# Fitting an antibody to an XRE family transcriptional regulator

How does an antibody cover greasy side chains without stranding the charged and polar groups among them? That is the problem posed by this largely helical site on an XRE family transcriptional regulator. Every structure and binding effect described here is computed, not measured.

Target: METLRETGTESTAHADTVQKNVADIARFLQENFGQRLAAFVAGIEDPKQVGKWCSGQNSPRIDSELRLRAAYQVFRMIALAENPHTARAWMIGMNPQLEDDSPVQAIAEDRHKDVMAAARSYIKGDL

Starting antibody Fv: VH: QVQLVQSGAEVKKPGASVKVSCKAFGYKFKGYEMHWVRQAPGQGLEWVGWIIISLNIANYAQKFQGRVTMTRDTSISTAYMELSRLRSDDTAVYYCARELPGQVAMDIWGQGTMVTVSS VL: DIQMTQSPSSVSASVGDRVTIACRASESISNYLNWYQQRPGKAPQLLIYANDKLQSGVPSRFSGSGSGTDFTLTINSLQPEDFATYYCQQYSYNSWTFGGGTKLEIK

Predicted structure:
Amino acid sequence: METLRETGTESTAHADTVQKNVADIARFLQENFGQRLAAFVAGIEDPKQVGKWCSGQNSPRIDSELRLRAAYQVFRMIALAENPHTARAWMIGMNPQLEDDSPVQAIAEDRHKDVMAAARSYIKGDL
Amino acid sequence: QVQLVQSGAEVKKPGASVKVSCKAFGYKFKGYEMHWVRQAPGQGLEWVGWIIISLNIANYAQKFQGRVTMTRDTSISTAYMELSRLRSDDTAVYYCARELPGQVAMDIWGQGTMVTVSS
Amino acid sequence: DIQMTQSPSSVSASVGDRVTIACRASESISNYLNWYQQRPGKAPQLLIYANDKLQSGVPSRFSGSGSGTDFTLTINSLQPEDFATYYCQQYSYNSWTFGGGTKLEIK
Repeated sequence: METLRETGTESTAHADTVQKNVADIARFLQENFGQRLAAFVAGIEDPKQVGKWCSGQNSPRIDSELRLRAAYQVFRMIALAENPHTARAWMIGMNPQLEDDSPVQAIAEDRHKDVMAAARSYIKGDL
Repeated sequence: QVQLVQSGAEVKKPGASVKVSCKAFGYKFKGYEMHWVRQAPGQGLEWVGWIIISLNIANYAQKFQGRVTMTRDTSISTAYMELSRLRSDDTAVYYCARELPGQVAMDIWGQGTMVTVSS
Repeated sequence: DIQMTQSPSSVSASVGDRVTIACRASESISNYLNWYQQRPGKAPQLLIYANDKLQSGVPSRFSGSGSGTDFTLTINSLQPEDFATYYCQQYSYNSWTFGGGTKLEIK
């Protein structure tokens, strides 16, 4: 149980992220965050655009797509180690490793490496 | 002492708006999420929505989409719920409730604000 | 949407009795269920979270059990202060739904 959390979770989350198309990622994030938070993570003003990404009517610009993929990967890492509710709570909570920003805020600011490092620390039981 | 203190009772006519406040004491306001739950007289509890305090981002129950806005002012540790285009069936006590960190449960509740909508 | 059905809608019991209150979800919610107590004229109070974990300060005569779709709140050795309405609440799928409530009346 604890061993599974510490081994393979990052590799599984990474593989899942690489394999999914952006519409599926947007749907996943909309389901777990709601449309407004998913838009915030992507760095866009209009939450309705997330719905259009989910349906395939539009595709996000490259910077928004990279943010969505980073959020998906990190969410999956925590969810595989814990559960989806803990992952959501972790993603929106203030994080000392991110200068008290939430992981979603840090992703919206393109601090993906910092968020990944924080997620690894969480999974290892560090802080 | 951890506590949520809400604004006083309101009497409104149909078509008006109401804004209820919820001031937090005794904890780091930005570190939590806030829920709003209402209860019509003699009825059960009904979830209205929630807000991520640190980000000022809210999600609403489908029934209230387009009529409710949840905001906050972190400088005074206060959350707000505004409900517009009021109807008589919006008559209820409205509660704010803090989400328990790491668990999706409402551990601290305000005292409630009675909103009466009558012509 | 996940529907939460509570039964019974009301129950009368005597001090010292054991009371059970049932909550059923329209689809599996694993253990993502909370119980609240609301005394007349007061705000609700968290009683049990994550199905079976007692909130701080809640007497041990309260317990929660179940999983999936069927959940039970049990009150052992009922006390006069337990006169209240009890609500279950689910939180799967980023939505929160309350059961209709069970009013417990003390004889």

Numbering runs sequentially along each chain. Antibody residues are labelled heavy or light, and all others belong to the target. Each variant is made from the current lead and compared with it.

## The light loops and the heavy-chain patch around I92

Light S92, in CDR-L3, only grazes target H85. What does light S92R do?

Prediction: The variant underperforms badly in silico. No reliable pose emerges, so any explanation is tentative, but a long, positively charged side chain may be hard to accommodate beside the histidine.

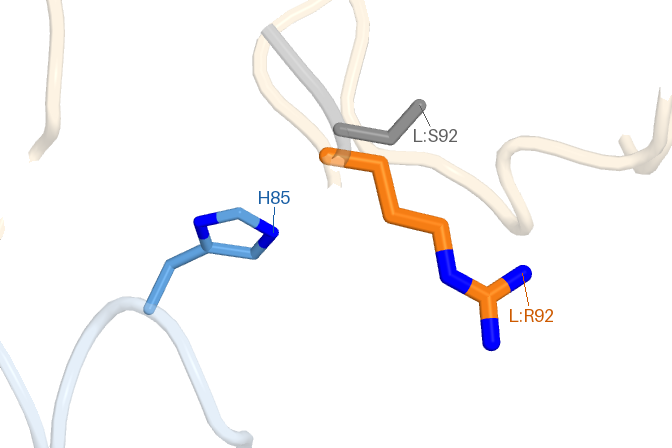
Light S92R beside target H85, with the old side chain gray, the new one orange and the target blue. Each close-up shows one of several predicted models, with close polar atoms joined by dashes; the text follows the consensus of the predictions, so the two can differ.

Heavy S54 in CDR-H2 brushes I92, while light Y93 skims E31 and H85. What follows from heavy S54N with light Y93F?

Prediction: The pair is predicted to improve binding and becomes the current lead. Heavy N54 hydrogen-bonds to the I92 backbone, while light F93 has no consistent contact. The longer amide's reach may explain the gain, although neither mutation is tested alone.

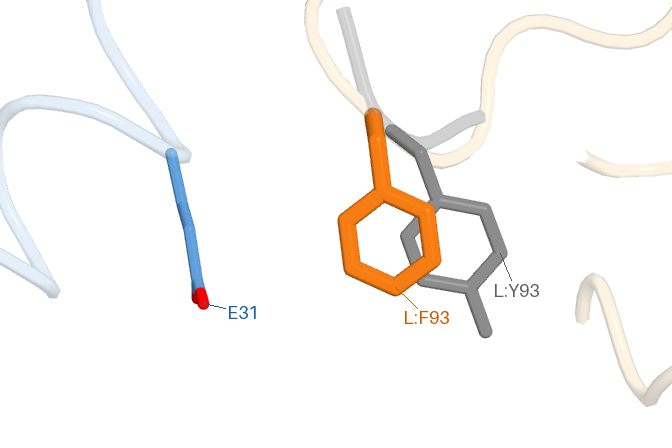
Light Y93F with target E31.

Heavy E33, in CDR-H1, rests against I92. How does heavy E33Y fare?

Prediction: A large predicted loss follows, with no dependable pose. Tyrosine removes a negative charge and adds a bulky ring, and either could be responsible.

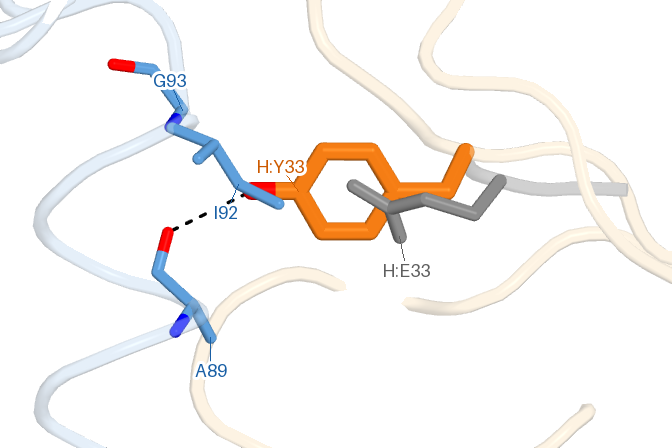
Heavy E33Y with target A89, I92 and G93.

Heavy L55 leans on F40, and light Y91 meets H85 through both packing and a backbone hydrogen bond. What about heavy L55Q with light Y91R?

Prediction: This variant comes out far behind in the prediction and cannot be placed confidently. Both mutations make packing side chains more polar, a plausible cost that cannot be divided between them.

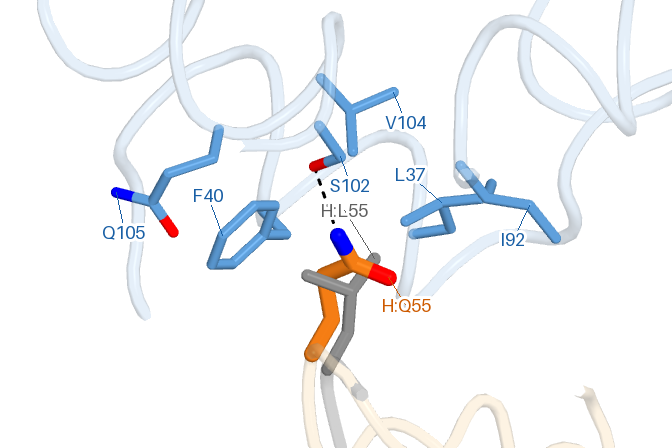
Heavy L55Q among target L37, F40, I92, S102, V104 and Q105.

## The backbone around F33

Heavy N59 hydrogen-bonds to the backbone of target F33, and heavy V104 in CDR-H3 lies against H85. What happens with heavy N59L and heavy V104D?

Prediction: The predicted effect is strongly negative, and the pose is uncertain. Leucine's side chain cannot hydrogen-bond, and aspartate may be costly to bury, so either mutation could contribute.

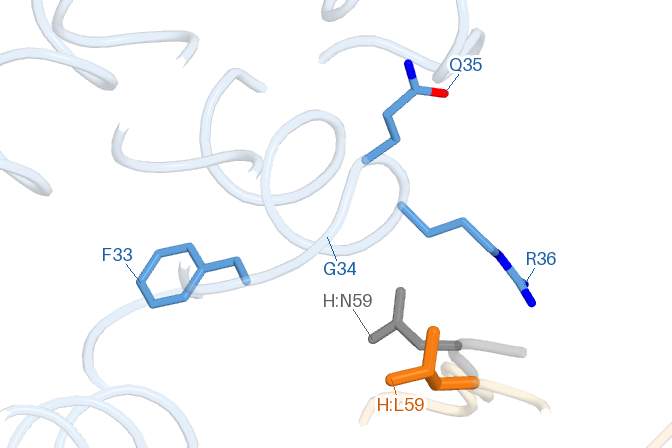
Heavy N59L with target F33, G34, Q35 and R36.

Light N94 also hydrogen-bonds to the F33 backbone. Where does light N94A leave the design?

Prediction: It outperforms the current lead in silico and replaces it. Light A94 nestles against F33 and forms a backbone-to-backbone hydrogen bond with E31, although heavy N59 loses its bond to F33. The smaller side chain probably lets CDR-L3 settle closer.

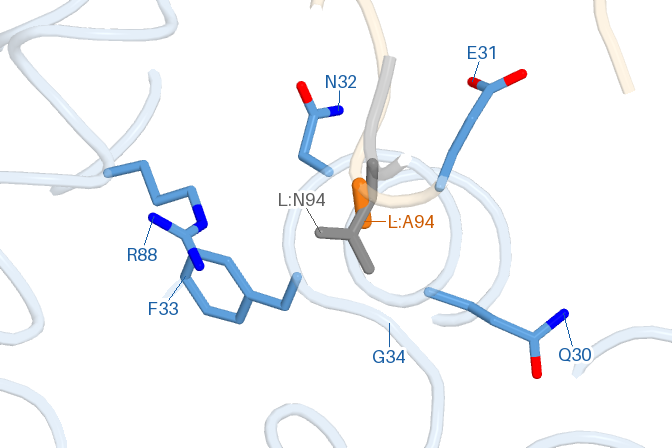
Light N94A with target Q30 through G34 and R88.

## Around H85 and across to CDR-H2

Light Y32 in CDR-L1 and light Y91 both press against H85, the latter adding its backbone hydrogen bond. What if light Y32F and light Y91F remove their hydroxyls?

Prediction: The pair is predicted to impair binding severely. The H85 contacts survive and light F32 also reaches N83, but heavy E33 loses a salt bridge to R88 and heavy N54 loses its bond to I92. The local contacts do not explain the loss, though the antibody may have shifted.

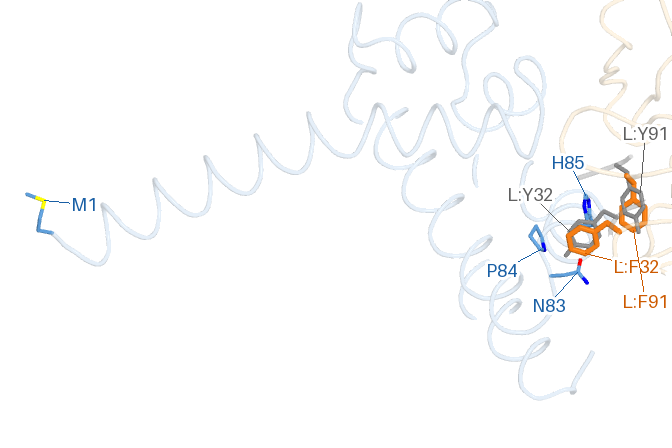
Light Y32F and light Y91F near target N83, P84 and H85.

Heavy L55 now only skirts L37, F40, I92, S102 and target V104, while light S92 still grazes H85. How do heavy L55M and light S92F perform together?

Prediction: They fall far short in silico. Heavy M55 packs against target F40 and V104, while light F92 hardly engages H85. Heavy W50 gains contact with I92, and heavy E99 a salt bridge to R88. These added contacts leave the loss unexplained.

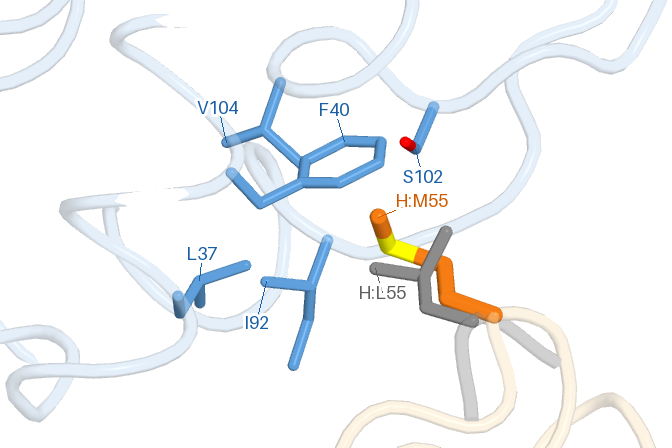
Heavy L55M with target L37, F40, I92, S102 and V104.

Heavy E33 pairs with R88 and touches I92, whose backbone bonds to heavy N54. What comes of heavy E33Q with heavy N54H?

Prediction: The variant comes out behind in the prediction. Heavy Q33 keeps the packing but lacks the salt bridge. Heavy H54 trades the backbone bond for contact with M94 and a hydrogen bond to S102. The new interactions apparently do not repay what is given up.

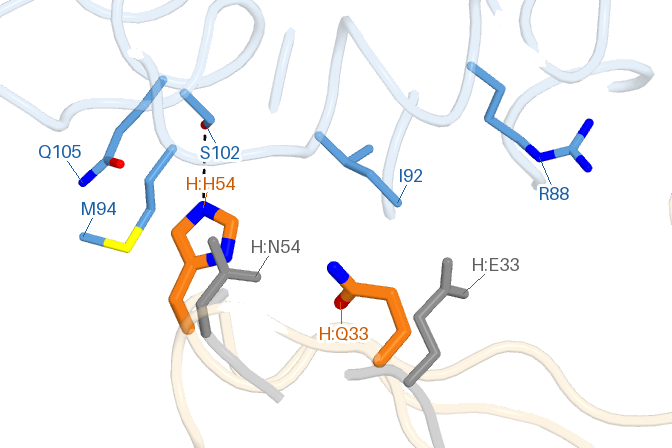
Heavy N54H and heavy E33Q with target R88, I92, M94 and S102.

Heavy V104 sits against H85, which light S92 scarcely reaches. What is the effect of heavy V104N with light S92L?

Prediction: A large predicted gain makes this the current lead. Heavy N104 keeps the H85 packing, and light L92 adds a backbone hydrogen bond to H85, while heavy I52 loses contact with L37. Leucine may favor a useful loop shape, and neutral asparagine may suit this spot better than aspartate, but their contributions are not separated.

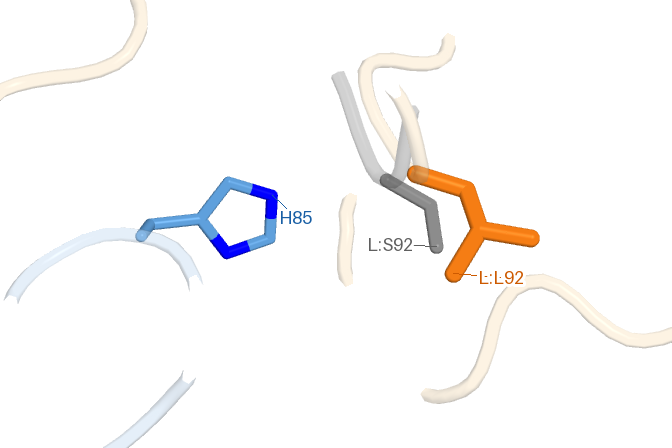
Light S92L beside target H85.

## CDR-H3 and the light-chain tyrosines

Heavy G102 brushes A89, and light Y91 retains its packing and backbone bond at H85. What do heavy G102I and light Y91S change?

Prediction: The predicted effect is sharply negative. Heavy I102 finds no lasting partner, and light S91 keeps only the backbone bond. Losing the ring is a plausible cause, though replacing a flexible glycine could also matter.

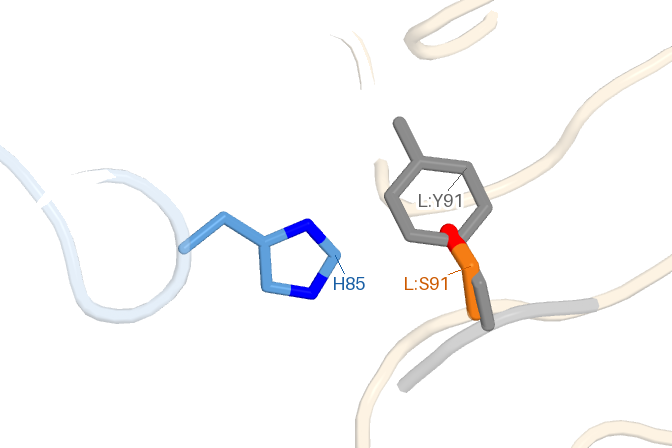
Light Y91S with target H85.

Light Y32 also lies against H85. How does light Y32L compare?

Prediction: It underperforms by a wide margin in silico. Leucine makes only glancing contact with N83 and H85, and light L92 loses its backbone bond. A branched side chain seems a poor substitute for tyrosine's flat, longer one.

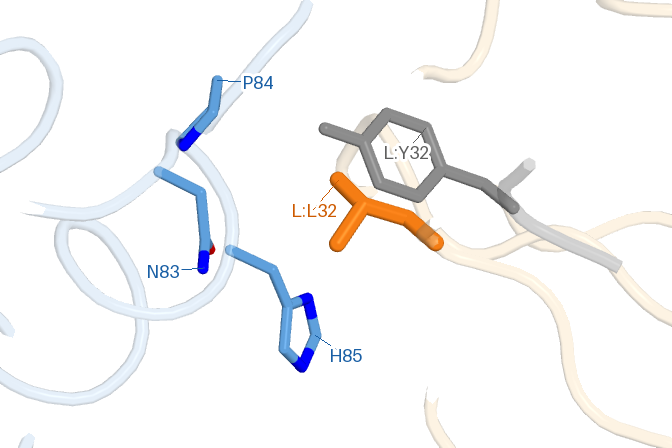
Light Y32L with target N83, P84 and H85.

Heavy N59 now lightly touches G34 and Q35, as heavy G102 does A89. What results from heavy N59Q with heavy G102F?

Prediction: Binding is predicted to suffer greatly. Heavy Q59 meets G34 and bonds to the Q35 backbone, while heavy F102 covers T86, A89 and W90. However, heavy E33 loses its salt bridge and CDR-H2 repacks, suggesting that the added bulk displaces existing interactions.

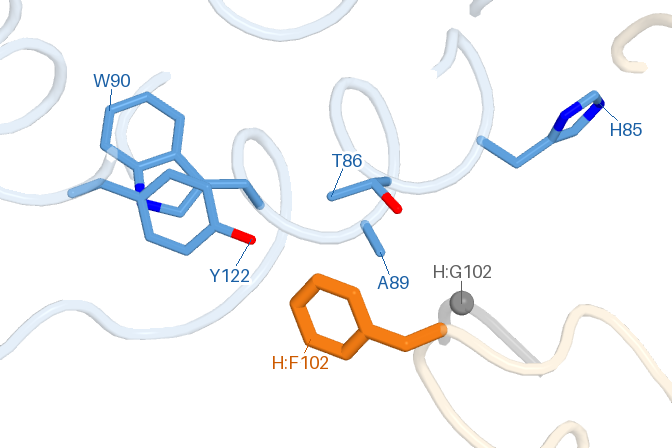
Heavy G102F with target H85, T86, A89, W90 and Y122.

Light Y91 offers H85 both packing and a backbone bond. What does light Y91M do alone?

Prediction: The predicted loss is large. Methionine preserves the hydrogen bond but loses the packing, which suggests that the tyrosine side chain itself matters.

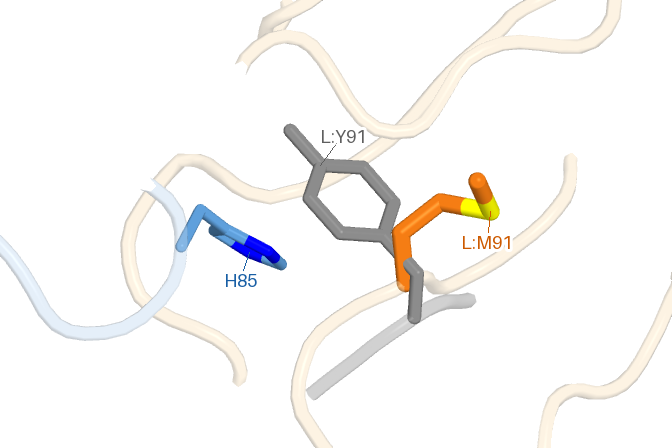
Light Y91M beside target H85.

## What this target wants

The best design overall carries heavy S54N and V104N with light S92L, Y93F and N94A. It comes out far ahead of the start in the prediction, with a confidently modelled interface.

Final Fv: VH: QVQLVQSGAEVKKPGASVKVSCKAFGYKFKGYEMHWVRQAPGQGLEWVGWIIINLNIANYAQKFQGRVTMTRDTSISTAYMELSRLRSDDTAVYYCARELPGQNAMDIWGQGTMVTVSS VL: DIQMTQSPSSVSASVGDRVTIACRASESISNYLNWYQQRPGKAPQLLIYANDKLQSGVPSRFSGSGSGTDFTLTINSLQPEDFATYYCQQYLFASWTFGGGTKLEIK

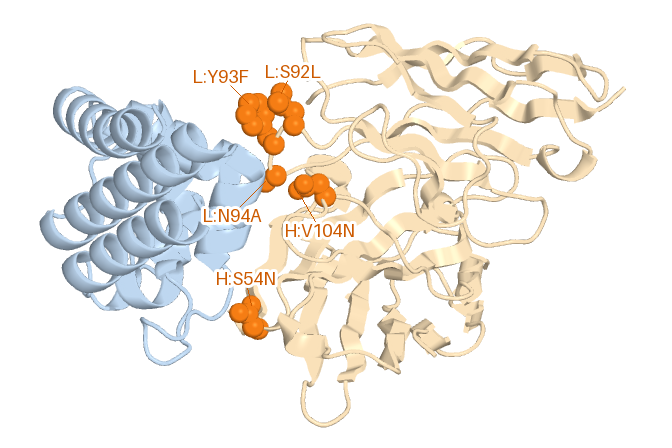
The final complex, with the target pale blue, the antibody pale orange and side chains that differ from the start as orange spheres.

Around H85, the predictions favor tyrosines at light 32 and 91, together with the pairing of light L92 and neutral heavy N104. They also favor a small alanine at light 94, against target E31 and F33.

Around R88 and I92, they favor an acidic heavy E33 for the salt bridge and an amide at heavy 54 for the backbone bond, the latter introduced alongside light F93. Hydrophobic heavy W50, I52, L55 and I57 cover F33, L37, F40 and I92 in the model.

The predictions argue against arginine at light 92, tyrosine at heavy 33 and replacing light Y32 or Y91. Bulk at heavy 102 and aspartate at heavy 104 also look unfavorable, though both appear only in paired mutations. Extra contacts alone do not ensure a predicted gain.